# Designing a binder for the open face of a DUF1214 domain

The target is a DUF1214 domain-containing protein from Rhodobacterales. The binder is an 80-residue minibinder that lays three strands and a loop across one face of it. Structures and outcomes here all come from a prediction model; nothing was measured in an assay.

Target sequence: MSFRNGGQGCCGCHDAVRSNVGRGGLPEQEALYLGVEPRLPVGEHRIDVSAVVPVGAFWSISLYNAAGFFEPNAFDGYVVNSVMGKRNDDGSPTVHLGGCEDGRVNCLPIMEGWNYTVRLYQPSPEILDGSWAFLSARPMQ

Starting binder sequence: QKYEDEDIIALIIFEVEGIIIELVKTISVKGKTEDEVKEILKEIVKKYIKEKGLDISKLKSFEVELHRKTGPKYIEVDIN

Here is the predicted structure of the unmutated complex.
Amino acid sequence: MSFRNGGQGCCGCHDAVRSNVGRGGLPEQEALYLGVEPRLPVGEHRIDVSAVVPVGAFWSISLYNAAGFFEPNAFDGYVVNSVMGKRNDDGSPTVHLGGCEDGRVNCLPIMEGWNYTVRLYQPSPEILDGSWAFLSARPMQ
Amino acid sequence: QKYEDEDIIALIIFEVEGIIIELVKTISVKGKTEDEVKEILKEIVKKYIKEKGLDISKLKSFEVELHRKTGPKYIEVDIN
Repeated sequence: MSFRNGGQGCCGCHDAVRSNVGRGGLPEQEALYLGVEPRLPVGEHRIDVSAVVPVGAFWSISLYNAAGFFEPNAFDGYVVNSVMGKRNDDGSPTVHLGGCEDGRVNCLPIMEGWNYTVRLYQPSPEILDGSWAFLSARPMQ
Repeated sequence: QKYEDEDIIALIIFEVEGIIIELVKTISVKGKTEDEVKEILKEIVKKYIKEKGLDISKLKSFEVELHRKTGPKYIEVDIN
């Protein structure tokens, strides 16, 4: 009997997560790229980001259409990162995916087939060994 | 070979003086060659480095994700 029996298996396995090691000039120790295909419909979703993400530099989330492009939009909403992103009162940033028309902060507009990449610059050992991970995108209700 | 796109969106990632910088810029590219587009990207980075008072001779990496009509393209740019 595998530990996945009964549908209570790997909680992080519901999203299609693919890592892209920092190719294109940055060595792996300086950048880790994690491509995520959440396979969620158009709607309102969020990523609850920890107030402390264990990176020496910064993190970013970039949002792509189904074909892997930035989709031009009225919000210029392509990337949210820890340098420019707004933080909640407890220091945590919330990244919104969809629902940007109401002017919410840290918002990336989405479309059919949306997906995103998490970039972690100067990742700590716990990121590299997988003992620390970003939470998945989840519906706003 | 020349770009047919009017504008493209560039995700620019570079490291200078141990600082990693990420910029998103829309650039006008219609009728430009790859080399001409690289020159536009170099000028963006040079200007940013100068404005921040950083030393461009300490640039260690310079990569770009170009979002064209035909798909994203990943390039490394030599600042020289």

The covered surface is mixed. Its greasy part is built from target residues F58, F69, F70, Y78 and Y121. Among and around these sit polar and charged groups: S60, N81, R119, E30 and E37. At one edge runs a glycine-rich loop, G24 and G25, with Y33 close by.

The binder meets this surface in four places. Strand 1 sets I9 and L11 against F70 and I13 against Y121, while E15 lies near E30, a like charge. Strand 2 brings I20, E22 and V24 over F58, Y121, Y78 and V79. Strand 3 places E63 by the glycine loop and E65 beside Y64 and R119. The loop after strand 3 reaches F69 and F70 through H67.

Each mutant below is built on the working design, meaning the best one so far, and is compared with it.

1. The first mutation is I13V, in the middle of strand 1. I13 rests against the ring of the target's Y121. The I13V variant binds the target about equally, probably, so the working design stays as it was. V13 still rests against Y121, and binder residue E63 picks up hydrogen bonds to the backbone of G25 and L26. Valine is only slightly smaller than isoleucine and just as greasy, which probably explains why so little changes.

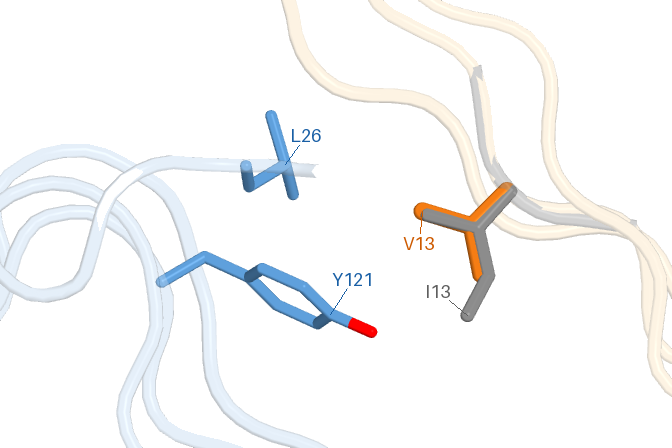
Close-up of I13V, with the old side chain in gray, the new one in orange and target residues L26 and Y121 in blue, the old binder laid onto the new pose. The close-ups each come from a single predicted structure, whose polar contacts are dashed; the text counts only contacts that most of the models share.

2. This mutant carries two mutations, E15D on strand 1 and E22N on strand 2. E15 sits near the target's E30, charge facing like charge. E22 lies against F58 and hydrogen-bonds to S60, N81 and Y121. E15D with E22N, binder against the target: a predicted regression from the working design, which is kept. The model gives no pose for either new residue that can be trusted, so the new contacts can't be read. Losing E22's charge and length may be the cause, but the two mutations can't be separated here.

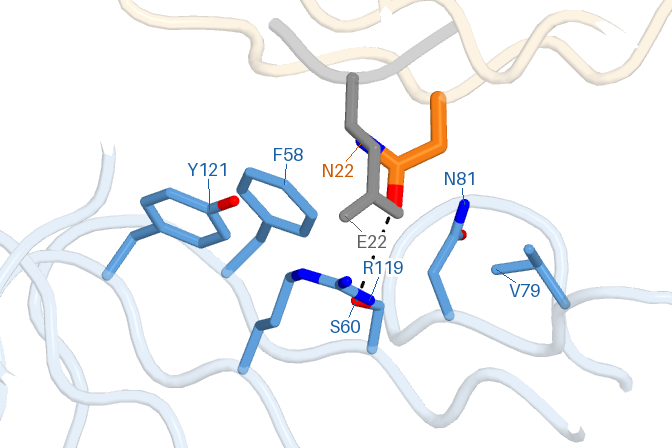
Close-up of E22N, with target residues F58, S60, V79, N81, R119 and Y121.

3. Two loop mutations come together, K69R and Y74Q. K69 only grazes the target's F69, and Y74 has no lasting contact with the target. The K69R, Y74Q variant is a keeper; it is predicted to bind the target better, and it becomes the working design. Neither new side chain holds a steady contact of its own. The binder shifts in its pose, and I20 on strand 2 now also touches Q122. The contacts don't show clearly why the pair helps.

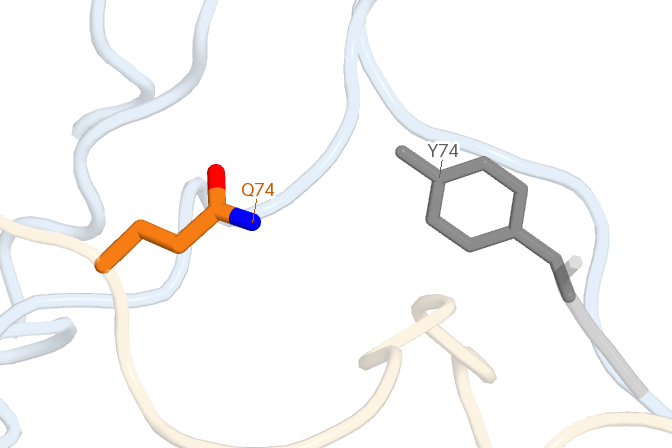
Close-up of Y74Q, the old binder laid onto the new pose, with no target residue close enough to be drawn.

4. R69K puts the original lysine back while leaving Q74 in place. In this comparison R69 makes no steady contact with the target. The R69K variant binds the target about equally, probably, and the working design keeps R69. K69 again just brushes F69, and the pose moves a little. Since either positive side chain serves equally well here, the previous gain more likely came with Y74Q, though Q74 has no target contact to explain it.

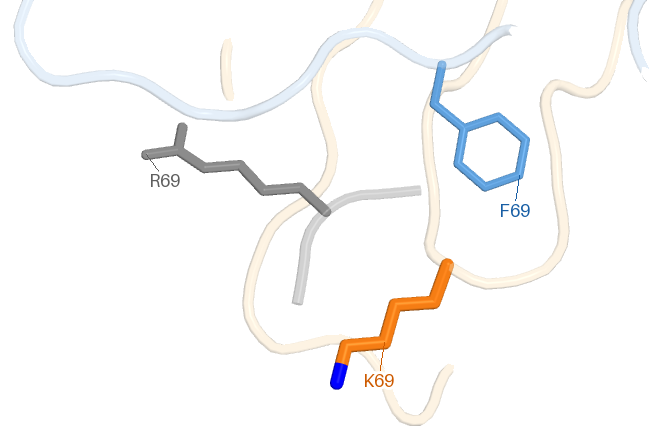
Close-up of R69K, the old binder laid onto the new pose, with target residue F69.

5. H67N changes the loop just after strand 3. H67 lies against Y64 and F70 and hydrogen-bonds to the backbone of F70. H67N, binder against the target: a predicted improvement on the working design, and N67 is carried forward. On paper the new residue does less, only skimming F69 and F70, while the pose shifts around it. The listed contacts therefore don't account for the gain. A smaller polar side chain may simply let the loop settle more easily.

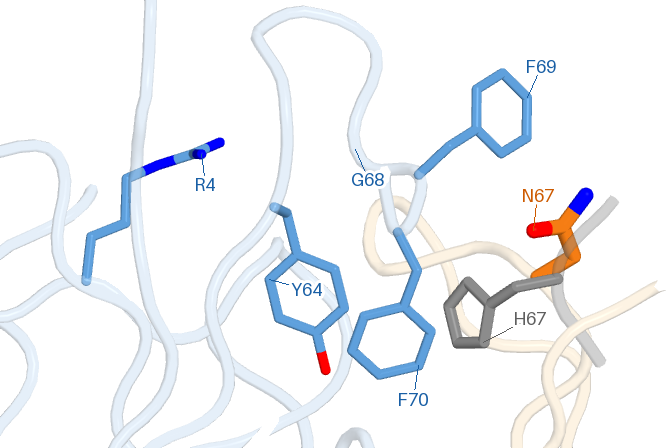
Close-up of H67N, with target residues R4, Y64, G68, F69 and F70.

6. N67L tests a greasy side chain at the same loop position, where N67 lightly touches F69 and F70. The N67L variant is one to drop; it is predicted to bind the target far worse, and N67 stays. L67 does press against F70, yet the pose shifts and contacts vanish elsewhere: I20 leaves Q122 and V24 leaves Y78. The new greasy contact probably costs more on strand 2 than it earns in the loop.

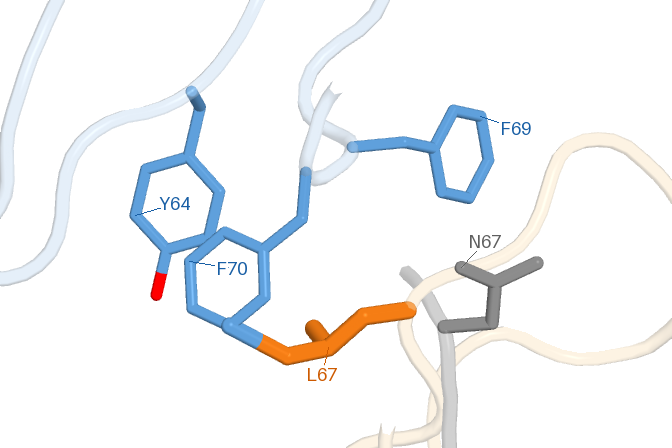
Close-up of N67L, with target residues Y64, F69 and F70.

7. E22D shortens the acid in the middle of strand 2 and keeps its charge. E22 lies along F58 and hydrogen-bonds to S60, N81 and Y121. The E22D variant binds the target far worse, probably, so E22 remains. D22 has no reliable modelled pose, and its contacts are unknown. Because the charge is unchanged, the likely problem is reach: aspartate is shorter and may not span the same group of partners.

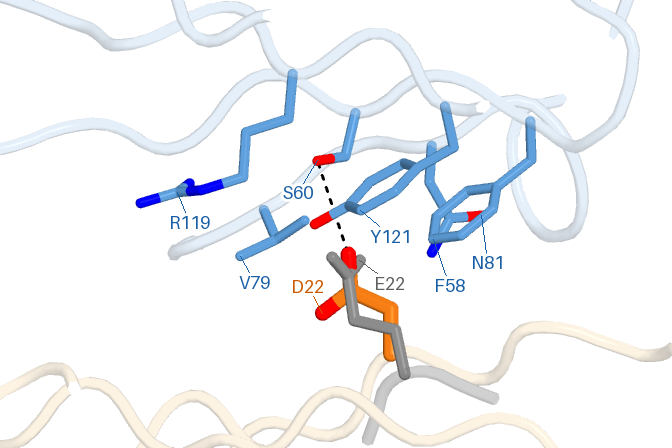
Close-up of E22D, with target residues F58, S60, V79, N81, R119 and Y121.

8. N67F returns to the loop with a large aromatic ring. N67 only skims F69 and F70, two aromatic residues of the target. N67F, binder against the target: a large predicted regression from the working design, which keeps N67. The model doesn't settle on a dependable position for F67. An aromatic ring near other aromatics can look attractive, but, as with leucine, bulk and greasiness seem to suit this spot poorly.

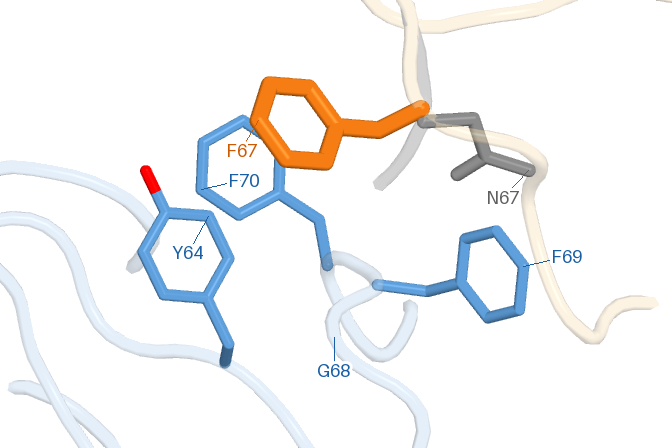
Close-up of N67F, with target residues Y64, G68, F69 and F70.

9. Two strand 3 mutations are made together, S61Y and E63Q. S61 comes close to G25 and L26 without really engaging them. E63 lies against G24 and Y33 and hydrogen-bonds to Y33 and to the backbone of G25. The S61Y, E63Q variant is one to drop; it is predicted to bind the target worse, and the working design stands. Y61 gains contact with G25 and L26, while Q63 keeps only the hydrogen bond to the backbone of G25. The lost contacts with Y33 may matter, but the pair leaves the blame shared.

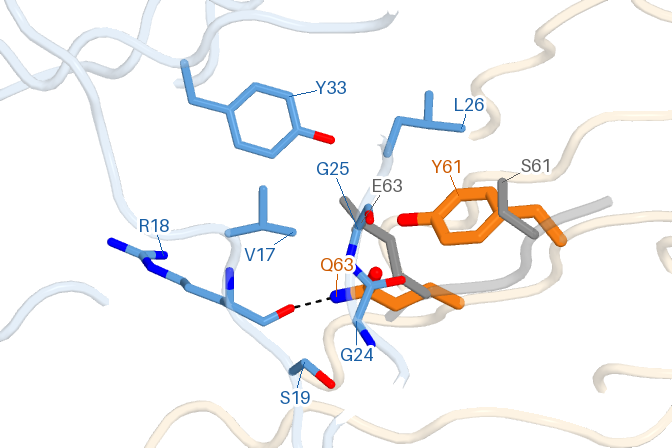
Close-up of S61Y and E63Q, with target residues V17, R18, S19, G24, G25, L26 and Y33.

10. E15H and I20V are tried together. E15 sits near the like-charged E30, and I20 lies against F58, Y121 and Q122. The E15H, I20V variant binds the target far worse, probably, so both original residues stay. H15 finds no steady partner, and V20 keeps F58 and Y121 but loses Q122. The pose also shifts, costing E22 its bond to Y121 and E63 its bond to the backbone of G25. Removing the charge clash doesn't rescue this pair, and neither mutation can be blamed alone.

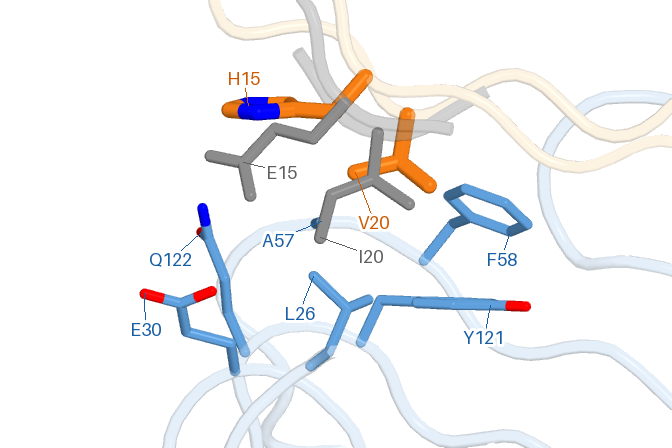
Close-up of E15H and I20V, with target residues L26, E30, A57, F58, Y121 and Q122.

11. L11A trims a side chain on strand 1. L11 rests against the target's F70. L11A, binder against the target: a large predicted regression from the working design, which keeps L11. A11 has no pose worth reading. Alanine is greasy too, but much smaller, so the likely loss is the bulk that covered F70.

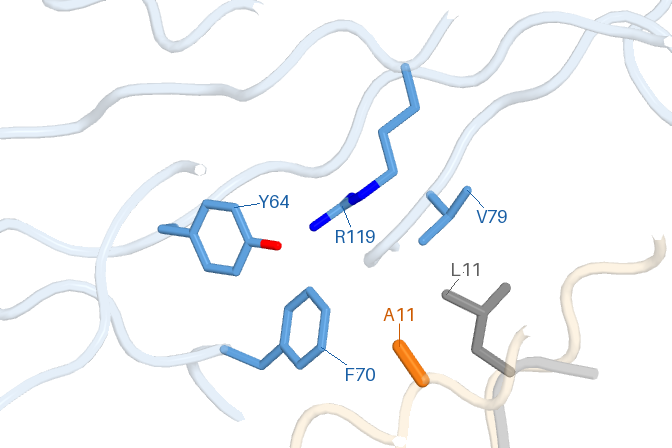
Close-up of L11A, with target residues Y64, F70, V79 and R119.

12. E22H swaps the strand 2 acid for a polar ring. As before, E22 lies against F58 and hydrogen-bonds to S60, N81 and Y121. The E22H variant is one to drop; it is predicted to bind the target far worse, and E22 stays. H22 isn't placed with any certainty. Histidine can hydrogen-bond, so polarity alone is probably not enough here; it lacks glutamate's negative charge and has a different shape.

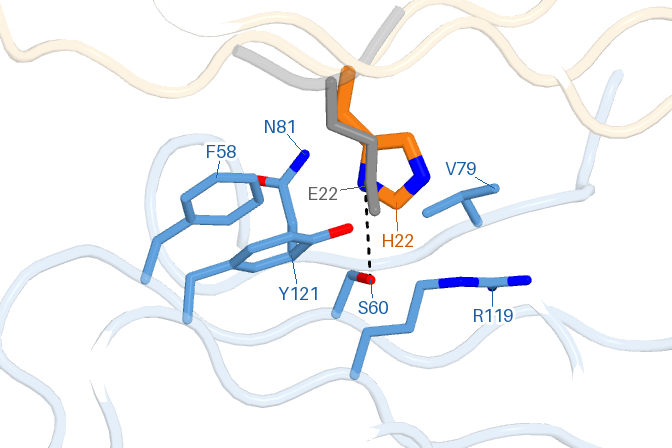
Close-up of E22H, with target residues F58, S60, V79, N81, R119 and Y121.

13. I9A trims the other greasy residue facing F70 from strand 1. I9 rests against both F70 and Y78. The I9A variant binds the target far worse, probably, and the working design keeps I9. A9 still touches F70 but no longer reaches Y78. The pose moves and L11 gains contact with R119, which doesn't make up the difference. The short side chain probably leaves part of the aromatic surface uncovered.

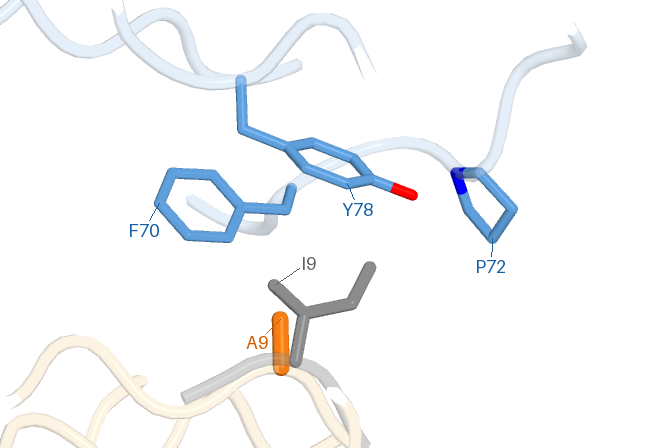
Close-up of I9A, with target residues F70, P72 and Y78.

14. E22L gives strand 2 a greasy side chain of roughly similar size. The glutamate it replaces touches F58 and hydrogen-bonds to S60, N81 and Y121. E22L, binder against the target: a large predicted regression from the working design, so E22 is retained. L22 has no trustworthy pose. Leucine could in principle lie against F58, but it can't hydrogen-bond through its side chain, which probably leaves the polar neighbors unsatisfied.

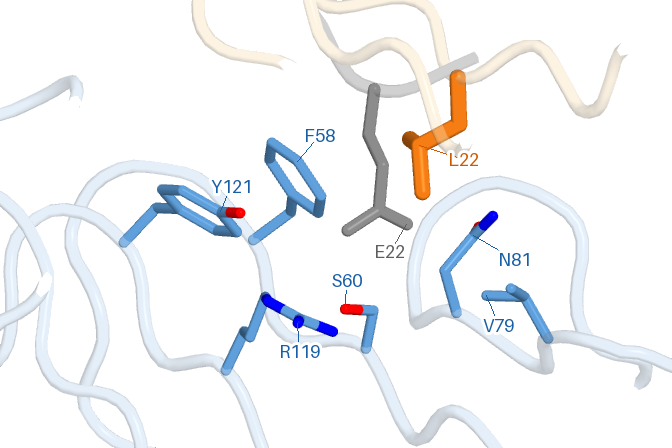
Close-up of E22L, with target residues F58, S60, V79, N81, R119 and Y121.

15. E63Y on strand 3 is paired with R69Q in the loop. E63 touches G24 and Y33 and hydrogen-bonds to Y33 and to the backbone of G25. R69, in this pose, forms a salt bridge with the target's E37, hydrogen-bonds to N115 and lies against Y64 and G68. The E63Y, R69Q variant is one to drop; it is predicted to bind the target worse, and the working design is unchanged. Y63 covers G24, G25 and L26 and keeps a bond to the backbone of G25, but Q69 merely grazes F69. E22 also loses N81. Glutamine carries no charge to pair with E37, a plausible part of the loss, though E63Y may share it.

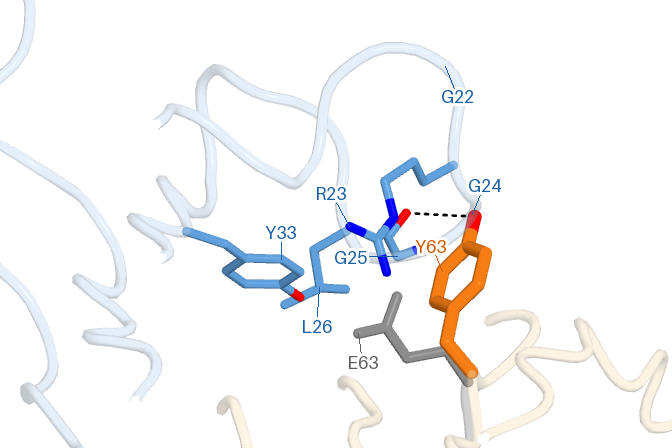
Close-up of E63Y, with target residues G22, R23, G24, G25, L26 and Y33.

16. E22I puts a branched greasy side chain at the strand 2 position that touches F58 and hydrogen-bonds to S60, N81 and Y121. The E22I variant binds the target far worse, probably, and E22 is kept. The model is unsure where I22 goes. As with leucine, the likely fault is a side chain with nothing to offer the polar groups around it.

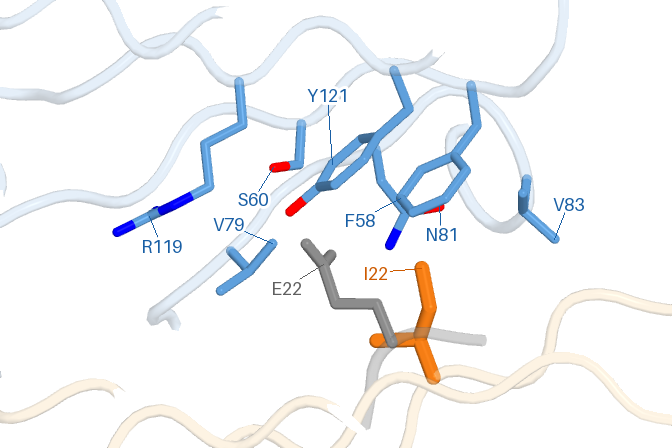
Close-up of E22I, with target residues F58, S60, V79, N81, V83, R119 and Y121.

17. A10V adds a little bulk on strand 1, between I9 and L11. A10 has no steady contact with the target. A10V, binder against the target: a large predicted improvement on the working design, and V10 is carried forward. V10 itself only comes near F70. As the pose shifts, L11 reaches R119, binder L66 meets F69, and N67 bonds to the backbone of the target's A67. I20 loses Q122 and E22 loses N81. The benefit seems to be indirect, and the contacts don't fully explain its size.

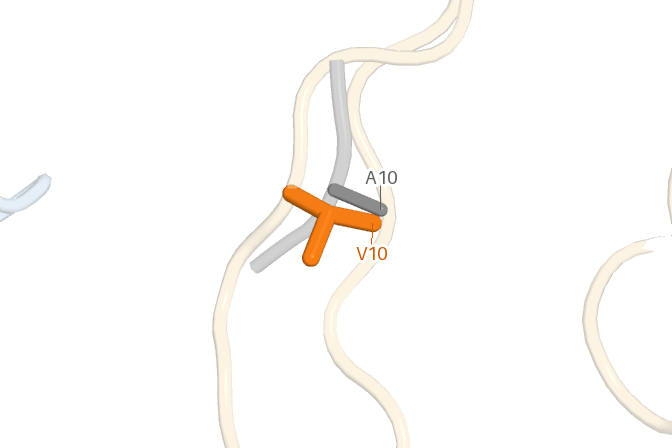
Close-up of A10V, with no target residue close enough to be drawn.

18. E63L on strand 3 comes with R68T in the loop. E63 touches G24 and hydrogen-bonds to Y33 and to the backbone of G25. R68 forms a salt bridge with E37, hydrogen-bonds to N115 and T117, and lies against G35 and Y64. The E63L, R68T variant is one to drop; it is predicted to bind the target far worse, and the working design stands. L63 finds no steady partner and T68 just brushes F69. The pose shifts, and E65 loses its salt bridge with R119. Two charged side chains are gone at once, which probably hurts, but their shares can't be told apart.

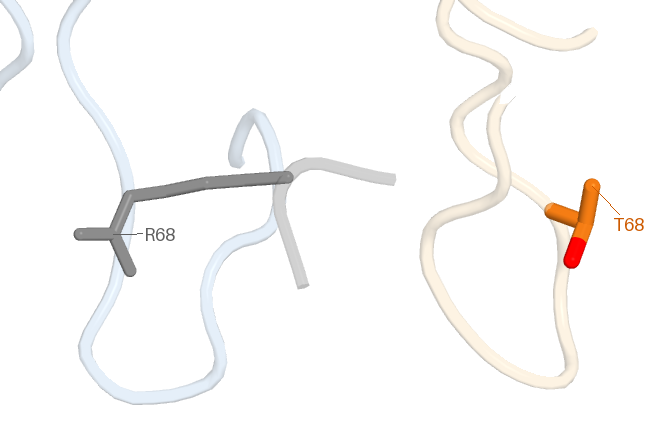
Close-up of R68T, the old binder laid onto the new pose, with no target residue close enough to be drawn.

The best design is therefore the one carrying A10V, H67N, K69R and Y74Q. It is predicted to bind far better than the starting binder.

Final binder sequence: QKYEDEDIIVLIIFEVEGIIIELVKTISVKGKTEDEVKEILKEIVKKYIKEKGLDISKLKSFEVELNRRTGPKQIEVDIN

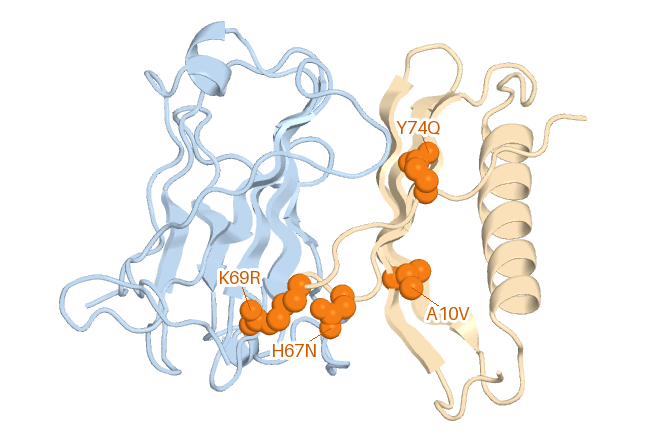
The whole final complex, with the target in pale blue, the binder in pale orange and the side chains that differ from the start as orange spheres.

## What this target wants from a binder

The predictions favor a greasy strand 1 over the target's F70 and Y78. Positions 9 and 11 want large aliphatic side chains, and cutting either to alanine is costly. Position 13, against Y121, accepts isoleucine or valine. Position 10 makes little direct contact, yet valine there is strongly favored over alanine.

On strand 2, the predictions favor glutamate at position 22, beside F58, S60 and Y121. Aspartate, histidine, leucine and isoleucine all do far worse alone, and asparagine does worse alongside E15D. Both charge and length seem to count. I20 covers F58 and Y121 and is best kept, although its valine version was tried only with E15H. Whether E15 helps or hurts near E30 stays open.

On strand 3, E63 suits the glycine loop and Y33. Glutamine, tyrosine and leucine there all came with losses, but always beside a second mutation.

In the loop, position 67 favors a small polar asparagine over histidine, and leucine or phenylalanine should be avoided despite the aromatics nearby. Positive charge at 68 and 69 fits the target's E37: lysine and arginine are about equal at 69, while the uncharged replacements at both positions lost in paired mutants. At position 74, glutamine looks preferable to tyrosine, for reasons the contacts don't reveal.